# Nanobody variants against a flavodoxin-like domain

The target is a flavodoxin-like domain-containing protein from Eubacteriales.

Target sequence: MKTAFVFYSYTGKTRALAEKRAGKEQAELIEIKEKKRRSTVAAYVLGSLAARRQKRAEIEPVAADFADYDKIVVAVPLWAGFPAPAFNSILELLPRGAKVELIITSGSGNSTGSREKTMALAASKGVQIVSYEDVKTAE

Starting nanobody (VHH), numbered sequentially along the chain: QVQLQESGGGLVQPGGSLRLSCAASGFTFSIVYYRWYRQAPGEEREFVAFIYLKIGYTNYADSVKGRFTISRDNGKNTLYLQMNSLKPEDTAVYFCVAQRINSRLSWGQGTQVTVSS

In silico complex, binder last:
């Protein structure tokens, strides 16, 4: 089984989770980076607004071909109740029919306010979320 | 790119010990994990040991737990596998493997370990 563990991290908390989880299952780690790092203020204000509107982030090119993997895990942080904008960019990279195990990291460990919209967005891109997990990260 | 060079293999009697080394060069700064794999003639490659460098977390195949120890030196790009209480079934080519983010696995060329009377 060939697994891609795709993640976006701003503070490093999602990266730490991804590194630990991917190491245990011998997954390839694929980090999604925004072309320009957001300042703390921009992330808090503009990034949160973009997340609530489910807008994409401008990301650096990704060399991986996701059709090559049997399993795709996606881990992203929650911003203002929604997955960070990079999540929406990740959906654009996945082949139609892709099956995804989704991990949402947050201080609360609770993304129920956006879960339905997140599932609907993925479905609209032909992506099936086969597992959805909230993970509480240390403050 | 990361290049890996194993050394320290050889012939040893059952119950003996060997210490394998793996020197890493190239873009070693971004290495997240090291692993050891082994392959006996006519068999598939087998996981042996794993280390997650950031926190020092290690894991081992059941067949080697308590006998093998993976480690690395601080400040140097050298990975080790201390092999104690060696058995004939440990005979294999041992491979060092490095994993970076956004990269395929980097494999060494292997070093032969032979455990025989």
């Amino acid at each position: 089984m060939k697994t891609a563990f795709v993640f976006y991290s701003y503070t490093g908390k999602t990266r730490a989770l991804a590194e630990k989880r991917a190491g245990k299952e011998q997954a390839e780690l694929i980090e999604i980076k925004e072309k320009k790092r957001r300042s703390t203020v921009a992330a808090y204000v503009l990034g949160s607004l973009a997340a609530r509107r489910q807008k994409r982030a401008e990301i650096e090119p990704v060399a991986a071909d996701f059709a090559d993997y049997d399993k795709i895990v996606v881990a992203v942080p929650l911003w203002a109740g929604f997955p960070a904008p990079a999540f929406n960019s990740i959906l654009e990279l996945l082949p139609r029919g892709a099956k995804v195990e989704l991990i949402i990291t947050s201080g609360s460990g609770n993304s129920t306010g956006s879960r339905e919209k997140t599932m609907a967005l993925a479905a609209s891109k032909g992506v099936q979320i086969v597992s959805y997990e909230d993970v509480k990260t240390a403050e | 790119q990361v290049q890996l060079q194993e050394s320290g293999g050889g012939l040893v009697q059952p119950g003996g010990s060997l210490r394998l080394s793996c020197a890493a060069s190239g873009f070693t700064f971004s290495i997240v994990y090291y692993r050891w794999y082994r392959q006996a003639p006519g068999e598939e490659r087998e996981f042996v040991a794993f280390i997650y460098l950031k926190i020092g977390y290690t894991n081992y195949a059941d067949s080697v737990k308590g006998r093998f120890t993976i480690s690395r030196d601080n400040g140097k790009n050298t990975l080790y596998l201390q092999m104690n209480s060696l058995k004939p079934e440990d005979t294999a080519v041992y491979f060092c493997v490095a994993q970076r983010i956004n990269s395929r696995l980097s494999w060494g060329q292997g070093t032969q370990v032979t455990v025989s009377s």

All structures and binding effects described here are computed, not measured.

## 1. Tyr52 to Pro

What happens when Tyr52, in the binder's CDR2, becomes proline?

The edit is predicted to improve binding greatly. Tyr52 hydrogen-bonds to target Glu19 and rests against Glu19 and Lys20 on a helix, whereas Pro52 only grazes Glu19.

The whole binder also shifts. Its Tyr33 trades hydrogen bonds to the backbone of target Glu19 and Gly23 for a bond to the Glu19 side chain. Binder Arg35 and Tyr37 gain hydrogen bonds to the target backbone at Ala27 and Gly23, respectively, while binder Val32 leaves Glu19. The compact proline probably helps by allowing this new fit. This variant becomes the parent sequence.

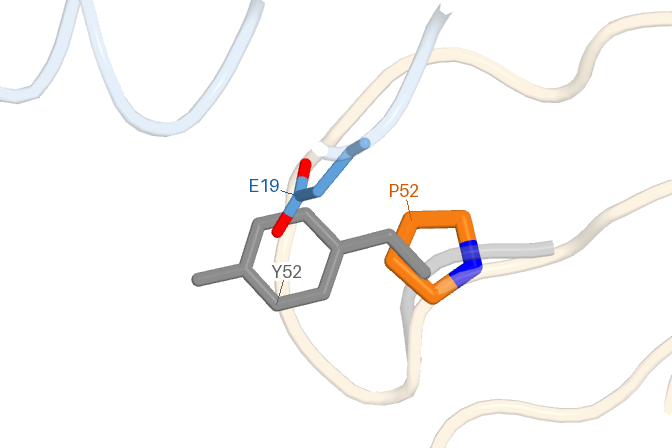
Tyr52 to Pro near target Glu19, with the old binder laid onto the new pose, the old side chain in gray, the new in orange and the target in blue. Throughout, dashed lines are the polar contacts of just the one model drawn; the text goes by what most predictions agree on, which may be fewer bonds.

## 2. Tyr33 to His

How does histidine compare with tyrosine at binder position 33, in CDR1?

Histidine is predicted to impair binding severely. In the parent sequence, Tyr33 hydrogen-bonds to target Glu19 and lies against both Glu19 and Leu29. The variant cannot be placed reliably on the target, so its contacts are unknown. Histidine can also form hydrogen bonds, but it may be too short to reach the glutamate while covering the leucine.

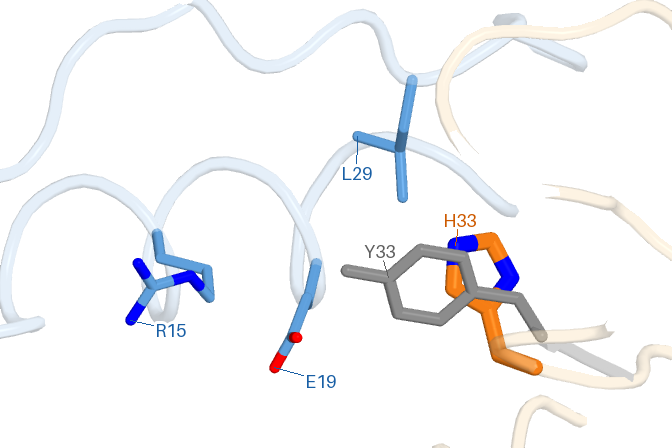
Tyr33 to His, overlaid on the parent pose, with target Arg15, Glu19 and Leu29.

## 3. Arg35 to Tyr

What is the effect of changing Arg35, in the binder's CDR1, to tyrosine?

This edit is predicted to impair binding sharply. Arg35 hydrogen-bonds to the backbone of target Ala22, in the helix, and Ala27, in the loop that follows. No dependable pose emerges with tyrosine. Arginine's flexible chain ends in a broad group that can donate hydrogen bonds to several carbonyl oxygens at once, which a rigid ring with a single hydroxyl probably cannot imitate.

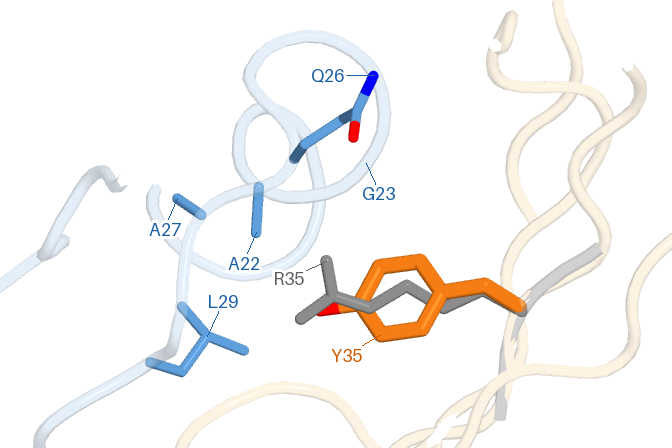
Arg35 to Tyr, overlaid on the parent pose, with target Ala22, Gly23, Gln26, Ala27 and Leu29.

## 4. Leu105 to Arg

Suppose Leu105, in the binder's CDR3, becomes arginine. How does the variant fare?

Arginine here is predicted to impair binding greatly. Leu105 sits against target Glu28 and hydrogen-bonds to it through the binder's own backbone. A positive charge might seem a natural partner for glutamate, yet the variant has no trustworthy bound arrangement. Leucine's compact, nonpolar side chain may hold this part of the loop where the backbone bond can form.

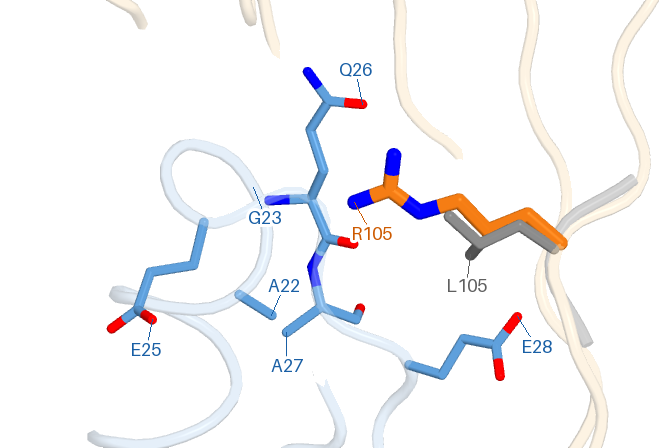
Leu105 to Arg, overlaid on the parent pose, with target Ala22, Gly23 and Glu25 through Glu28.

## 5. Arg35 to Lys

What follows if binder Arg35 becomes lysine, which is also positively charged?

The exchange is predicted to impair binding by a wide margin. Arginine bridges the backbone of target Ala22 and Ala27, whereas with lysine the binder's position is uncertain. Charge alone therefore seems insufficient. Lysine's small terminal amine probably cannot span the carbonyls that arginine's flat guanidinium group reaches.

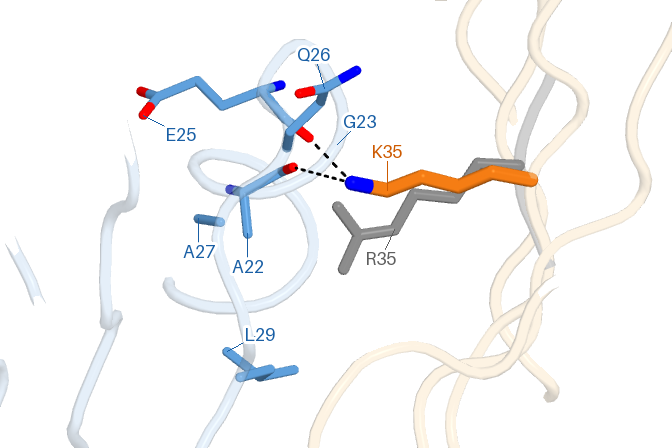
Arg35 to Lys among target Ala22, Gly23, Glu25, Gln26, Ala27 and Leu29.

## 6. Pro52 to His

How does the binder respond when Pro52 in CDR2 becomes histidine?

This change is predicted to impair binding strongly. Proline makes only glancing contact with target Glu19, so little direct contact is at stake, yet the histidine variant finds no convincing pose. Both tyrosine and histidine do far worse than proline here. That suggests the position needs a small side chain or proline's restricted backbone, although these variants cannot separate the two explanations.

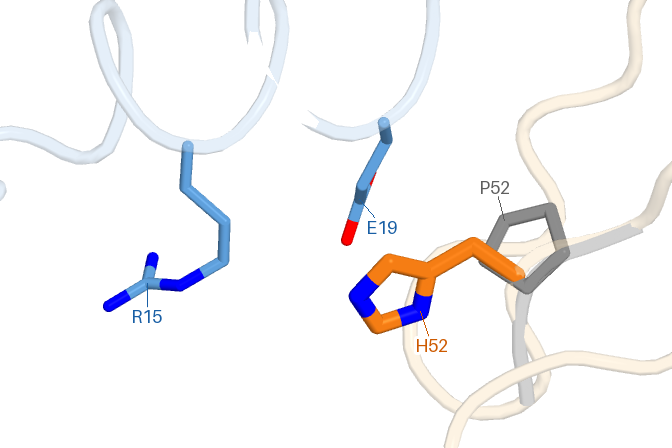
Pro52 to His, overlaid on the parent pose, with target Arg15 and Glu19.

## 7. Ser103 to Gly

What does replacing Ser103 with glycine do in the binder's CDR3?

It is predicted to impair binding severely. Ser103 only brushes target Glu28, and the glycine variant has no reliable placement, so the contacts do not explain an effect this large. One possibility is that glycine, which permits many more backbone conformations, loosens a loop whose neighboring residues need to stay in position.

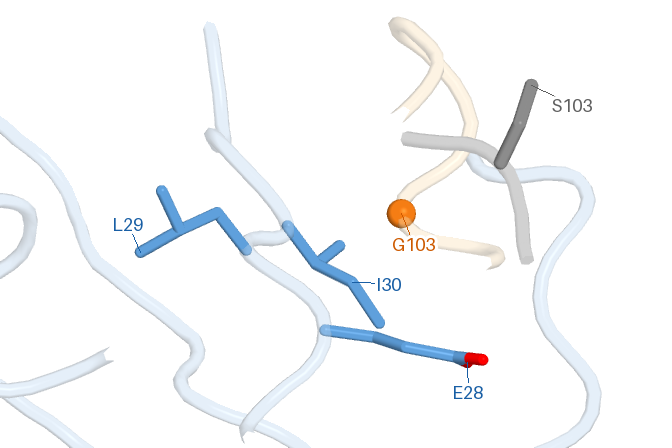
Ser103 to Gly, overlaid on the parent pose, with target Glu28, Leu29 and Ile30.

## 8. Gln99 to Met

Methionine is close to glutamine in size. What happens when it replaces Gln99 in the binder's CDR3?

The edit is predicted to impair binding greatly. Gln99 lies along Glu28 and Leu29 in a target strand and hydrogen-bonds to the Leu29 backbone. The methionine variant yields no credible complex. Methionine offers similar reach but lacks the amide, which points to the hydrogen bond as the likely reason glutamine suits this spot.

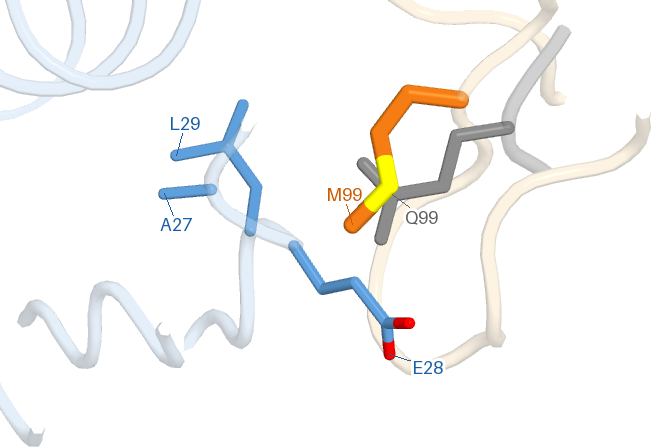
Gln99 to Met beside target Ala27, Glu28 and Leu29.

## 9. Arg35 to Asn

How does a neutral polar residue, asparagine, perform in place of binder Arg35?

Asparagine is predicted to impair binding heavily. The parent's hydrogen bonds to the backbone of target Ala22 and Ala27 come from a long side chain, and with the shorter one the pose is unresolved. Taken with tyrosine and lysine, this suggests that the site needs arginine's combination of reach, charge and widely spread hydrogen-bond donors.

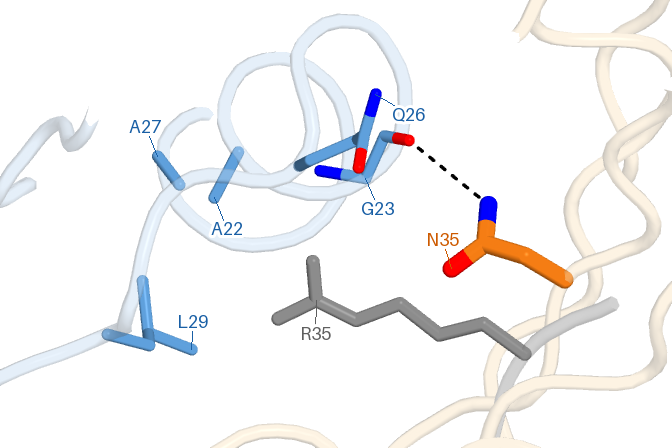
Arg35 to Asn with target Ala22, Gly23, Gln26, Ala27 and Leu29.

## 10. Gln99 to Phe

What if binder Gln99 becomes the aromatic residue phenylalanine?

Introducing the ring is predicted to impair binding sharply. Glutamine contacts target Glu28 and Leu29 and bonds to the strand's backbone, while phenylalanine's contacts cannot be established. Its side chain cannot replace that hydrogen bond, and its bulk may also crowd the strand or bury a polar backbone group without a partner.

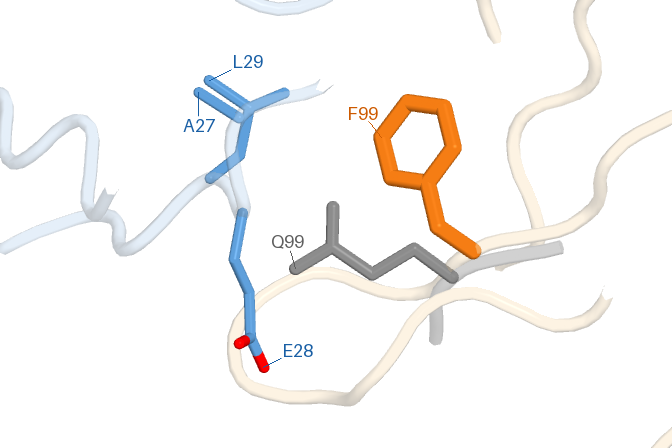
Gln99 to Phe next to target Ala27, Glu28 and Leu29.

## 11. Leu105 to Lys

Which way does predicted binding move when binder Leu105 becomes lysine?

Lysine is predicted to impair binding greatly. Leucine provides packing and a backbone hydrogen bond at target Glu28, but the variant settles into no clear pose. As with arginine, a long charged chain seems a poor substitute for a branched nonpolar one. Neighboring binder Arg104 already pairs with Glu28, so another positive charge may mostly add repulsion.

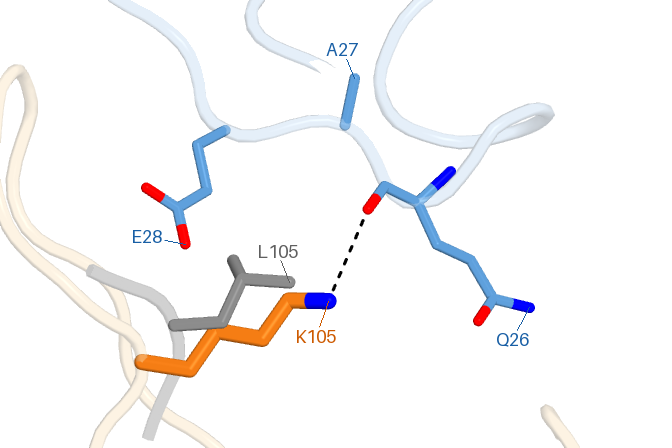
Leu105 to Lys with target Gln26, Ala27 and Glu28.

## 12. Gln99 to Leu

What comes of putting leucine in place of binder Gln99?

This edit is predicted to impair binding strongly. Leucine has no side-chain group to take over glutamine's hydrogen bond to the target Leu29 backbone, and the variant's placement is unreliable. Methionine, phenylalanine and leucine differ in shape but are all nonpolar, so the missing amide is the simplest shared explanation.

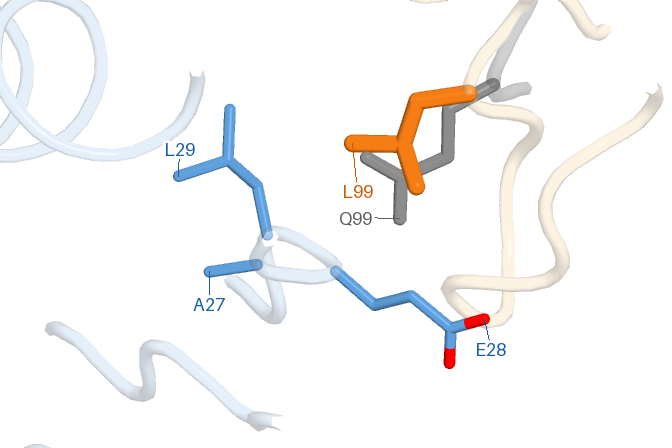
Gln99 to Leu, overlaid on the parent pose, with target Ala27, Glu28 and Leu29.

## 13. Ile101 to Arg

How does the design fare when Ile101, in the binder's CDR3, becomes arginine?

The substitution is predicted to impair binding severely. Ile101 touches target Leu29 and Glu31 in the starting design but has no persistent target contact in the parent sequence. The variant gives no well-defined complex, and lost contacts cannot account for that. Arginine's length or charge may disturb the loop, which already carries Arg100 and Arg104.

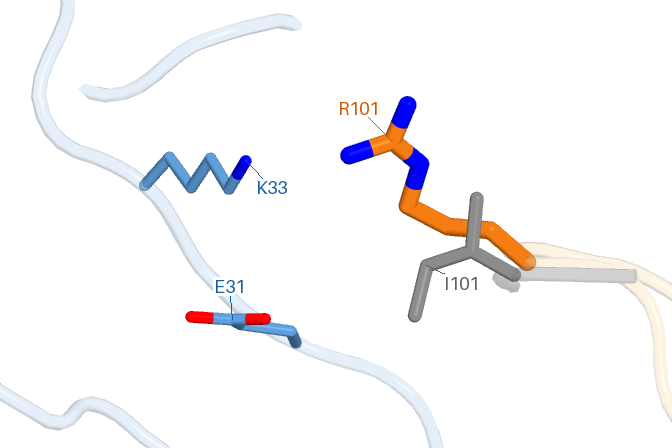
Ile101 to Arg, overlaid on the parent pose, with target Glu31 and Lys33.

## 14. Arg104 to Gly

What is the result of changing Arg104, in the binder's CDR3, to glycine?

Glycine is predicted to impair binding by a large margin. Arg104 rests on target Glu28 and forms salt bridges with Glu28 and Asp68, although it also lies near the positive target Lys2. Without its side chain, no dependable pose is found. Losing the salt bridges probably outweighs any relief from repulsion, and extra loop flexibility may add to the cost.

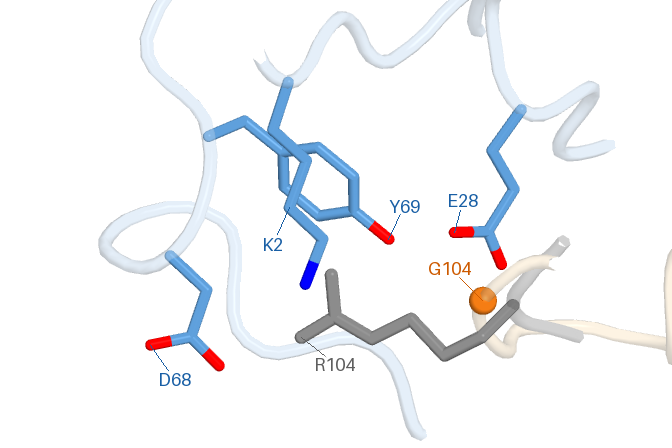
Arg104 to Gly with target Lys2, Glu28, Asp68 and Tyr69.

## 15. Ile101 to Asn

What happens when binder Ile101 becomes asparagine?

Asparagine is predicted to improve binding. Neither residue holds a lasting contact with the target, and elsewhere binder Gln99 merely loses its packing against target Leu29 while keeping the backbone hydrogen bond. The contacts thus leave the gain unexplained. A small, neutral polar residue may suit the loop's shape or its exposure to water better than isoleucine or arginine does. This variant becomes the parent sequence, carrying both Pro52 and Asn101.

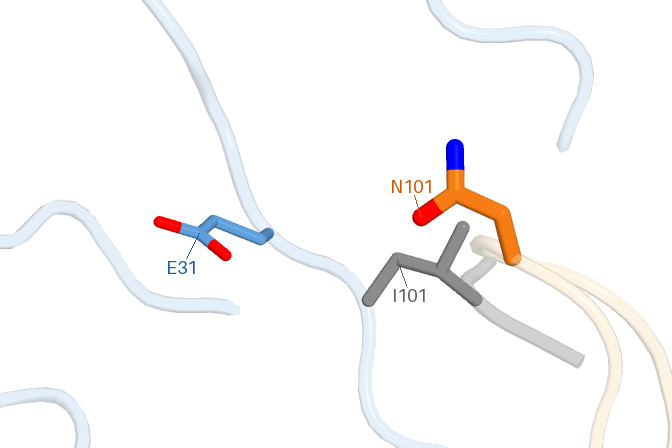
Ile101 to Asn with target Glu31.

## 16. Arg104 to His

How does histidine compare with arginine at binder position 104?

The edit is predicted to impair binding greatly. In the parent sequence, Arg104 lies against target Lys2 and Glu28 and forms salt bridges with Glu28 and Asp68. The histidine variant cannot be positioned with any certainty. Histidine is shorter and mostly uncharged at neutral pH, so, like glycine, it probably fails to pair with these acidic residues.

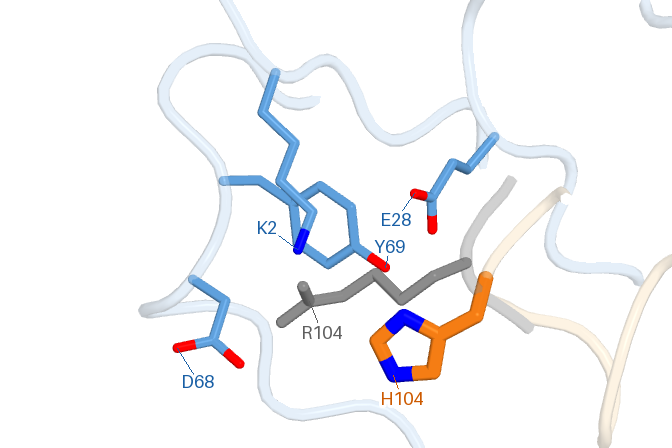
Arg104 to His with target Lys2, Glu28, Asp68 and Tyr69.

## What this target wants from a binder

The best design combines Tyr52 to Pro with Ile101 to Asn. Together these edits are predicted to improve binding greatly over the start, and the interface is modelled with confidence.

Final sequence: QVQLQESGGGLVQPGGSLRLSCAASGFTFSIVYYRWYRQAPGEEREFVAFIPLKIGYTNYADSVKGRFTISRDNGKNTLYLQMNSLKPEDTAVYFCVAQRNNSRLSWGQGTQVTVSS

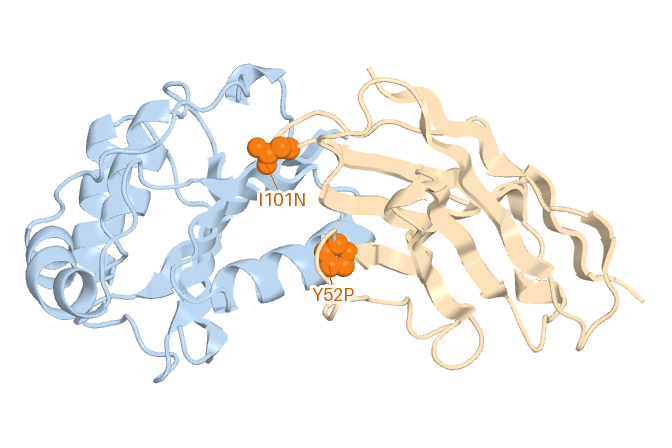
The final complex, with the target in pale blue, the binder in pale orange and the edited side chains, Pro52 and Asn101, as orange spheres.

The predictions favor a binder that hydrogen-bonds to the target's backbone along its helix, loop and strand. Binder Arg35 reaches target Ala22 and Ala27, binder Tyr37 reaches Gly23, and the amide-bearing binder residues Gln99 and Asn102 reach Leu29 and Glu31, respectively. The target's acidic residues also need partners: binder Tyr33 for Glu19, Arg104 for Glu28 and Asp68, and nonpolar Leu105 against Glu28. Binder Phe47, Phe50 and Trp107 add aromatic packing, although they, like Tyr37 and Asn102, are untested by any edit.

Binder positions with little or no contact matter too, and the predictions favor proline at 52, asparagine at 101 and serine at 103. They weigh against tyrosine or histidine at 52, histidine at 33, nonpolar residues at 99, added positive charge at 101 or 105, and glycine at 103. They also favor keeping arginine at 35 and 104, where even lysine and histidine, respectively, are poor substitutes.